# Designing a minibinder against an HTH merR-type domain-containing protein

The target is an HTH merR-type domain-containing protein from Alphaproteobacteria.

Target sequence: MQTKLRRPATTFTITQLCREFSTTPRALRYYEEQGLLSPSREGQARIYSYRDRARLILILRGKGVGLALAEIRDIFDLYGRDDGLIAQNTYALRKYRERIAAFEVQRQEIDKAIAGLHIASAQLEEELSKTSRAAA

Starting binder: SLEEIIDALEFEWGFLGRKIERLEYMIAHVGDGERKEELEEELQAAFDKIERVYEATRINAALLAERRARQ

Co-folded model of the target and the binder:
Amino acid sequence: MQTKLRRPATTFTITQLCREFSTTPRALRYYEEQGLLSPSREGQARIYSYRDRARLILILRGKGVGLALAEIRDIFDLYGRDDGLIAQNTYALRKYRERIAAFEVQRQEIDKAIAGLHIASAQLEEELSKTSRAAA
Amino acid sequence: SLEEIIDALEFEWGFLGRKIERLEYMIAHVGDGERKEELEEELQAAFDKIERVYEATRINAALLAERRARQ
Repeated sequence: MQTKLRRPATTFTITQLCREFSTTPRALRYYEEQGLLSPSREGQARIYSYRDRARLILILRGKGVGLALAEIRDIFDLYGRDDGLIAQNTYALRKYRERIAAFEVQRQEIDKAIAGLHIASAQLEEELSKTSRAAA
Repeated sequence: SLEEIIDALEFEWGFLGRKIERLEYMIAHVGDGERKEELEEELQAAFDKIERVYEATRINAALLAERRARQ
């Protein structure tokens, strides 16, 4: 089937993507091996498309919130299929809710640690004030 | 802030990428006709928008780099 669409011509080298997103060539090759990225070839060089860059953004964002690569792959499959795939949408919603709950627990732990540091800092400031005055 | 603008643009790129993949899937599974033509118009609009998002990203990233070099 011939399309008449004007696809984005912008492409990226492995070096450009690694620099832009602070990642490594090994990571990008691994994502390719996992079927998540599909760069074309120009000679021996990999050429990444706008689609590859979009997938990389989504991979890195998913990893940043603690999703496993397999979970990210499952999410990609859901976006490529929308025709009555309620079970897949239910899966993604469940995984997101699990990550939200985990982050809420982590936030509470961080809040407790910050509160403890405030108390400890105030105590040290008081001790330093006493020590500085006594030395004078 | 420039950082927030760049983050929003990267989010938009990711969203558009997903939309493009969905549209391509739908087009591959629909027969010729008005519905397919409508989906192709939506796909072209998404292609055009993702190019504009990339250009905006480049511009704002350059501005951020210039600001940081002066600080």

All structures and outcomes here are computed rather than measured, and may not reflect real binding.

## Trial 1: Glu24→Gln

The predicted effect of Glu24→Gln, judged against the starting binder as our template, is a large reduction in binding. Glu24, on the binder's first helix, forms a salt bridge with target Arg7. Glutamine keeps the length but drops the charge, and the variant cannot be placed reliably on the target. That suggests the charge helps anchor this particular template, which stays as it is.

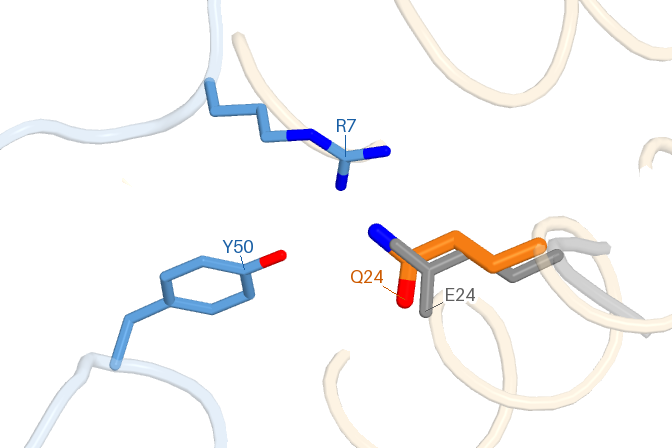
Glu24→Gln laid onto the template's pose near target Arg7 and Tyr50, with the old side chain gray, the new one orange and target residues blue. These views use one predicted model apiece and draw its polar contacts as dashes; the text goes by what most predictions agree on, which may be fewer bonds.

## Trial 2: Glu10→Asp/Arg18→Leu

Introduce Glu10→Asp/Arg18→Leu and what you get is an improvement in predicted binding. On the first helix, Asp10 remains near the like charge of target Glu20, but gains a salt bridge to target Arg53 and rests against Ile57. Leu18 gives up arginine's hydrogen bond to target Tyr79 and nestles among Leu58, Phe76 and Tyr79. Leucine plausibly suits that hydrophobic patch, though either change could be responsible. Both enter the template.

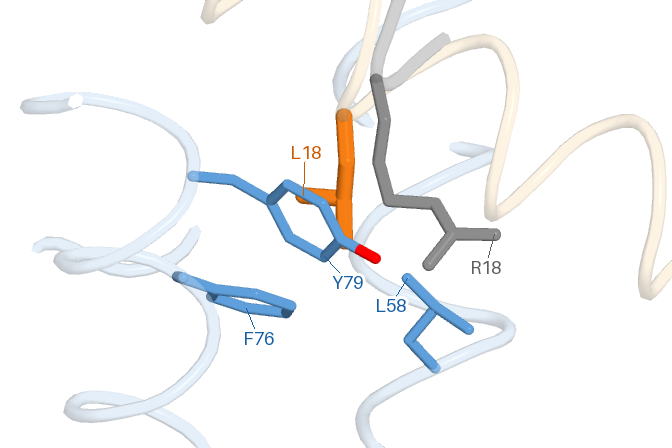
Arg18→Leu with target Leu58, Phe76 and Tyr79.

## Trial 3: Glu21→Lys/Leu43→Val

The sequence containing Glu21→Lys/Leu43→Val is expected to bind far more loosely than the template. Binder Glu21 pairs with target Arg51 and Arg55, while Leu43, on the second helix, only grazes target Leu5. The variant has no trustworthy bound arrangement to inspect. A lysine facing those arginines is the likelier culprit, although the valine is not tested separately. Neither change is kept.

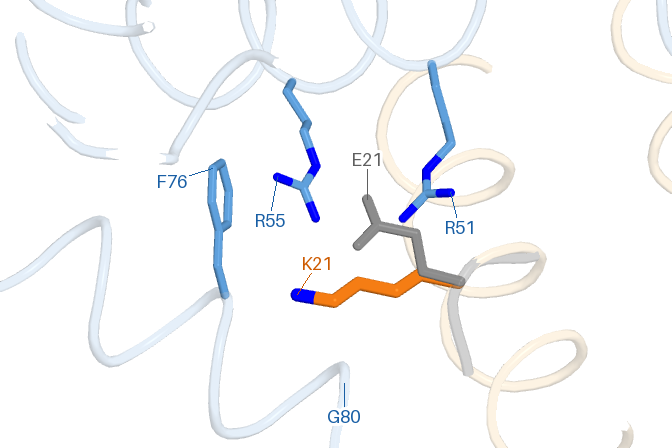
Glu21→Lys with target Arg51, Arg55, Phe76 and Gly80.

## Trial 4: Trp13→Ile/Tyr25→Ser

In the calculations, Trp13→Ile/Tyr25→Ser is predicted to leave binding about unchanged. Binder Trp13 lies against target Phe12, Tyr50, Arg53, Ala54 and Ile57, and hydrogen-bonds to the Tyr50 backbone. Isoleucine reaches only Ala54 and Ile57. Ser25 merely brushes target Arg81 and Asp82, where tyrosine sat snugly, while binder Tyr54 gains contact with target Arg53. The contacts do not explain why losing so much bulk costs so little. The template stands.

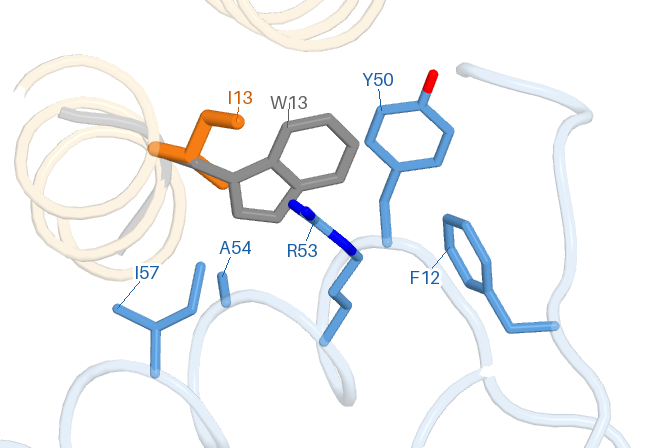
Trp13→Ile with target Phe12, Tyr50, Arg53, Ala54 and Ile57.

## Trial 5: Asp10→Asn/Phe11→Gln

Judged against the template, the modelled effect of Asp10→Asn/Phe11→Gln on binding is an improvement. Asn10 stays against target Ile57, trades the Arg53 salt bridge for a hydrogen bond, and no longer brings a negative charge near target Glu20. Gln11 largely lets go of target Arg61, on which the phenylalanine leaned. Less repulsion may help, as may a polar residue at position 11, but the two cannot be separated. Both are carried forward.

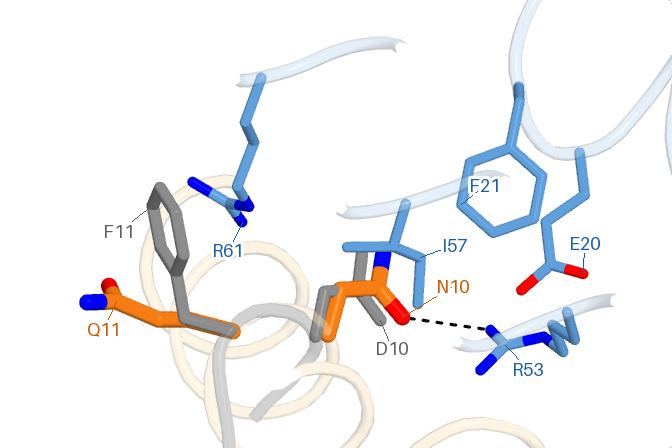
Asp10→Asn/Phe11→Gln with target Glu20, Phe21, Arg53, Ile57 and Arg61.

## Trial 6: Tyr25→Met/Gln44→Glu

Introduce Tyr25→Met/Gln44→Glu and predicted binding declines steeply. Binder Tyr25 covers target Gly80, Arg81 and Asp82, whereas methionine hardly reaches Gly80. On the second helix, Gln44 lies along target Leu5 and Arg6 and hydrogen-bonds to the Arg6 backbone. Glutamate only skims Lys4 and Leu5, and binder Phe47 loses target Tyr50. Since Ser25 was tolerated in trial 4, suspicion falls on losing the amide, which can donate a hydrogen bond as a carboxylate cannot. The pair is dropped.

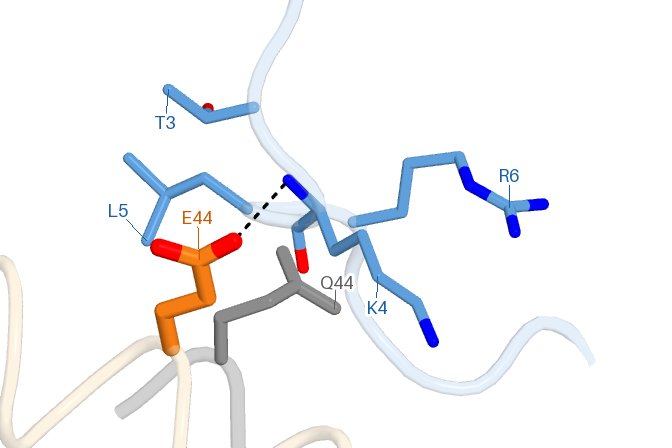
Gln44→Glu with target Thr3, Lys4, Leu5 and Arg6.

## Trial 7: Glu24→Leu

The sequence containing Glu24→Leu is predicted to bind much more loosely. Leucine cannot reproduce the salt bridge to target Arg7, and no dependable model of the complex emerges. A purely hydrophobic side chain seems a poor partner for this charged loop residue, so the template keeps Glu24.

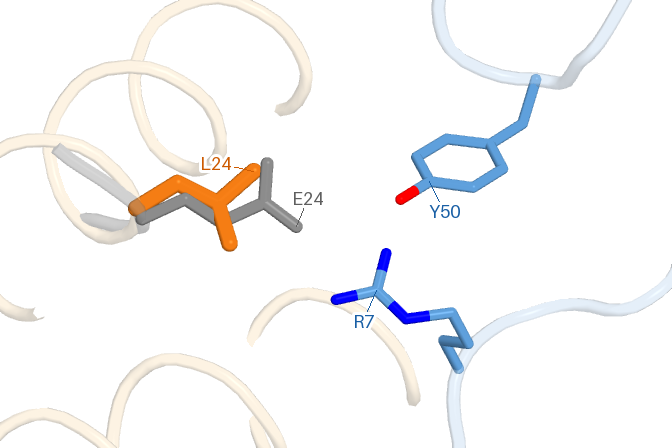
Glu24→Leu laid onto the template's pose, with target Arg7 and Tyr50.

## Trial 8: Gln11→Asp/Glu21→Gln

In the computed comparison, Gln11→Asp/Glu21→Gln weakens binding. Asp11 gains a salt bridge to target Arg61. Gln21, however, surrenders the salt bridges to target Arg51 and Arg55, instead hydrogen-bonding to Arg55 and the Phe76 backbone and touching Gly80. Binder Ile50 also meets target Pro8. Read alongside trial 3, this suggests the arginines prefer an acid at binder position 21, though neither trial isolates it. The template is unchanged.

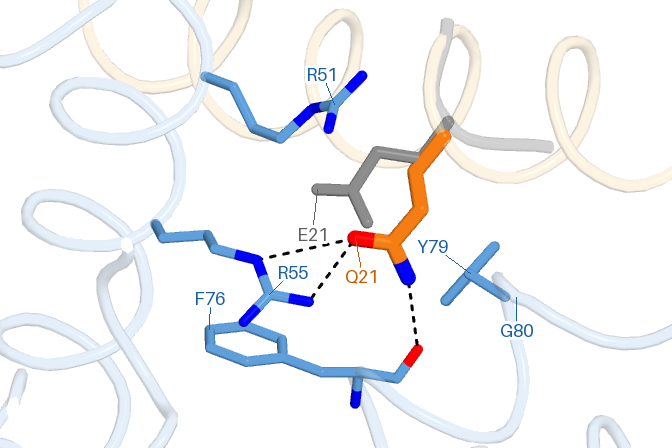
Glu21→Gln with target Arg51, Arg55, Phe76, Tyr79 and Gly80.

## Trial 9: Ile20→Val/Gln44→Asp

The expected effect of Ile20→Val/Gln44→Asp, relative to the template, is a reduction in binding. Val20 still sits against target Tyr50. Asp44 forms a salt bridge with target Arg6, but loses glutamine's backbone hydrogen bond and close fit along Leu5 and Arg6. Elsewhere, binder Glu21 picks up target Tyr79, and binder Ile50 picks up target Pro8 and Tyr50. Fitting this loop may matter more than matching its charge, although the smaller valine could contribute. Neither change is retained.

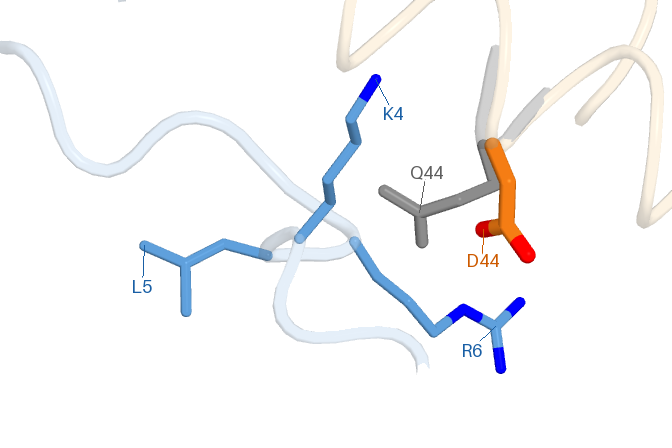
Gln44→Asp with target Lys4, Leu5 and Arg6.

## Trial 10: Gly14→Ile/Leu18→Asp

Put in Gly14→Ile/Leu18→Asp and you get a decline in modelled binding. Midway along the first helix, Ile14 presses on target Ile57 and Leu58, which glycine scarcely reached. Asp18 keeps target Tyr79 but loses Leu58. Despite some new contacts elsewhere, binder Asp7 releases target Arg61, and binder Trp13 leaves target Ile57. The acid probably suits the hydrophobic patch poorly, and bulk at position 14 may nudge the helix aside. The template stays.

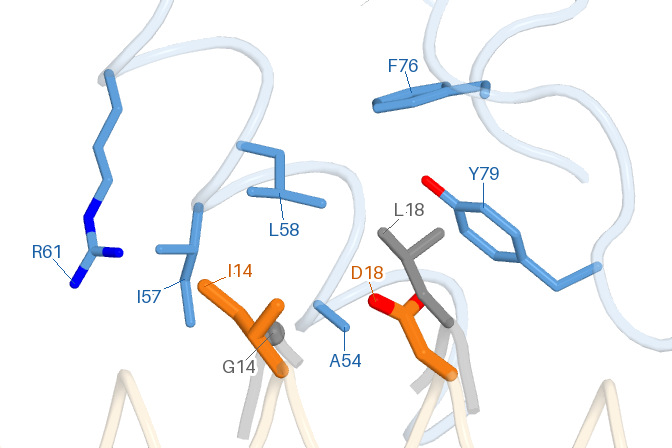
Gly14→Ile/Leu18→Asp with target Ala54, Ile57, Leu58, Arg61, Phe76 and Tyr79.

## Trial 11: Asn10→Glu/Met26→Arg

The sequence containing Asn10→Glu/Met26→Arg is expected to bind about as tightly as the template. Glu10 exchanges contacts with target Arg53 and Ile57 for a salt bridge to Arg61, while returning a negative charge near target Glu20. Late in the first helix, Met26 only grazed target Asp82, and arginine finds no lasting partner. Gains and losses may cancel, so an acid at position 10 is not necessarily a liability. Neither change is adopted.

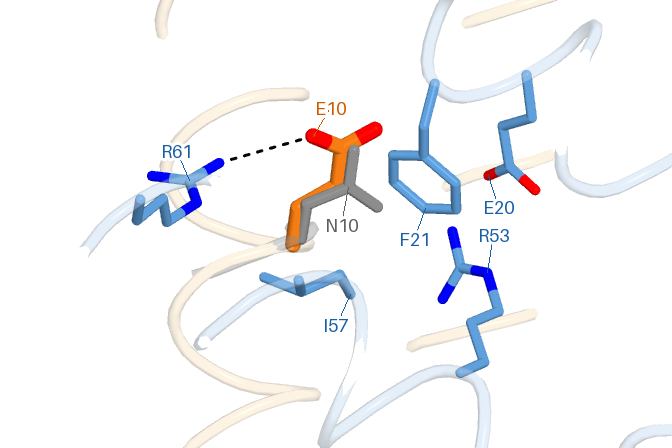
Asn10→Glu with target Glu20, Phe21, Arg53, Ile57 and Arg61.

## Trial 12: Trp13→Tyr

In the calculations, Trp13→Tyr is predicted to strengthen binding. Tyrosine retains target Tyr50, Arg53, Ala54 and Ile57, while giving up Phe12 and the hydrogen bond to the Tyr50 backbone. Binder Phe15 now settles against target Leu58. The gain belongs to this single change, perhaps because the smaller ring lets the helix seat more comfortably. Tyr13 joins the template.

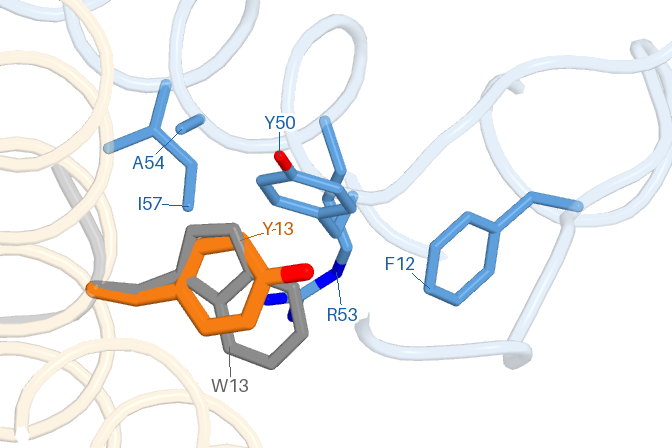
Trp13→Tyr with target Phe12, Tyr50, Arg53, Ala54 and Ile57.

## Trial 13: Ile20→Tyr/Glu24→Asp

Against the template, the predicted effect of Ile20→Tyr/Glu24→Asp is reduced binding. Tyr20 keeps contact with target Tyr50, adds a hydrogen bond to it and reaches Leu5. The shorter Asp24 loses the salt bridge to target Arg7 and hydrogen-bonds to Thr3 instead. Contacts shuffle along that loop, with binder Leu43 and Phe47 leaving target Leu5 and Pro8 respectively, and binder Phe15 also loses target Leu58. Either the bigger ring or the shorter acid could disturb the fit. Both are set aside.

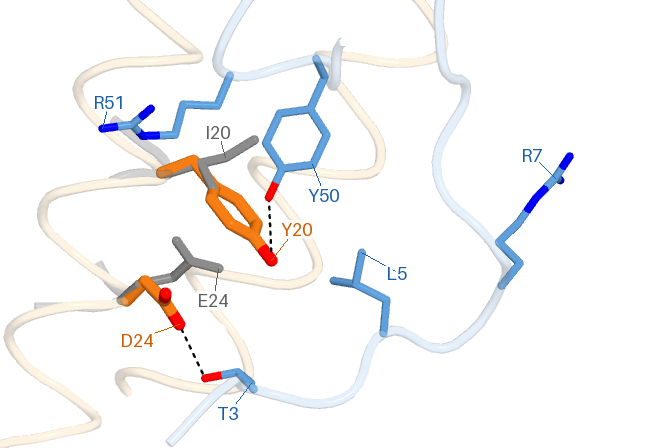
Ile20→Tyr/Glu24→Asp with target Thr3, Leu5, Arg7, Tyr50 and Arg51.

## Trial 14: Asp7→Asn/Glu24→Gln

Introduce Asp7→Asn/Glu24→Gln and there is no appreciable shift in predicted binding. Early in the first helix, Asn7 preserves the backbone hydrogen bond to target Arg61. Gln24 loses the salt bridge and only brushes target Arg7 and Tyr50. Binder Glu51 gains a hydrogen bond to the target's Ala9 backbone, while binder Leu43 leaves target Leu5. Glu24→Gln was very costly in trial 1, so either the intervening changes or Asn7 apparently make the bridge dispensable. The template remains as it was.

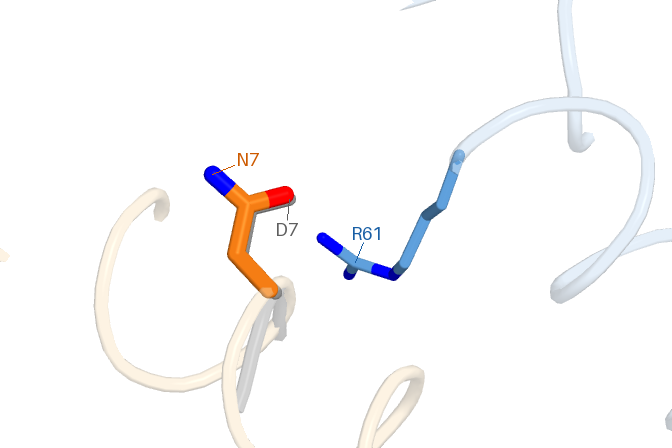
Asp7→Asn with target Arg61.

## Trial 15: Asn10→Gln

The sequence containing Asn10→Gln is modelled to bind with essentially unchanged tightness. Asparagine hydrogen-bonds to target Arg53 and touches Ile57, whereas the longer glutamine hydrogen-bonds to target Arg61 and touches Phe21. The two arrangements appear roughly equivalent, and the template keeps Asn10.

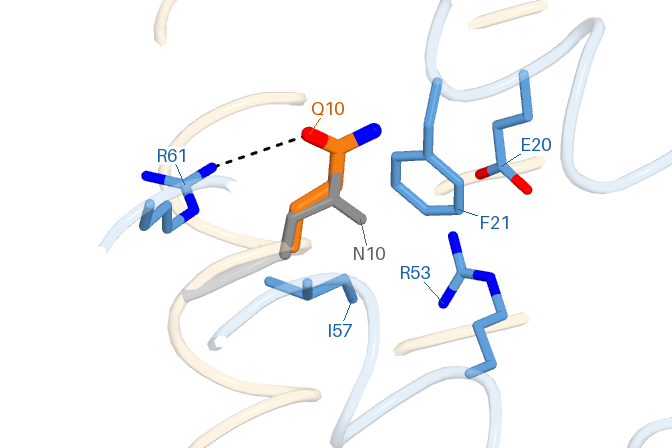
Asn10→Gln with target Glu20, Phe21, Arg53, Ile57 and Arg61.

## Trial 16: Arg22→Glu

In the computed comparison, Arg22→Glu leaves binding about the same. Arg22, on the first helix, forms a salt bridge with target Asp82 and leans on Leu85, while glutamate makes only glancing contact with target Tyr79 and Leu85. Tolerance of a charge reversal suggests this bridge contributes little. The change is not carried forward.

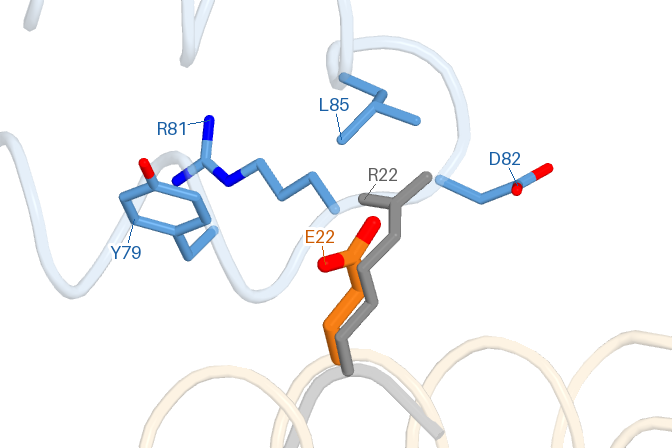
Arg22→Glu with target Tyr79, Arg81, Asp82 and Leu85.

## The best design and what the target wants

The best design is the template from trial 12, which carries Glu10→Asn/Phe11→Gln/Trp13→Tyr/Arg18→Leu and is predicted to bind far better than the start.

Final binder: SLEEIIDALNQEYGFLGLKIERLEYMIAHVGDGERKEELEEELQAAFDKIERVYEATRINAALLAERRARQ

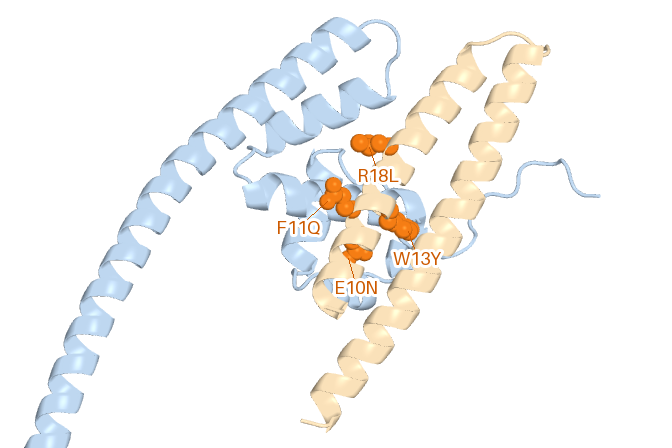
The whole final complex, with the target pale blue, the binder pale orange and side chains that differ from the start as orange spheres.

Along the binder's first helix, the predictions favor tyrosine over tryptophan at position 13, against target Tyr50, Arg53, Ala54 and Ile57. Paired changes also point to leucine at 18 for the patch of target Leu58, Phe76 and Tyr79, and to glutamate at 21 for target Arg51 and Arg55. Glutamate is the safest choice at binder position 24, opposite target Arg7, although glutamine passes in one background. Neutral amides serve well at binder positions 10 and 11, with 10 accepting several polar side chains.

On the second helix, the predictions favor glutamine at 44, hydrogen-bonded to the target's Arg6 backbone, with binder Leu43, Phe47, Glu51 and Tyr54 lining the same loop.

They disfavor leucine at binder position 24 and, on the evidence of paired changes, acids at 18 or 44, loss of the acid at 21, and extra bulk at 14 or 20. This target offers many arginines, but a new salt bridge to one is no guarantee of better predicted binding.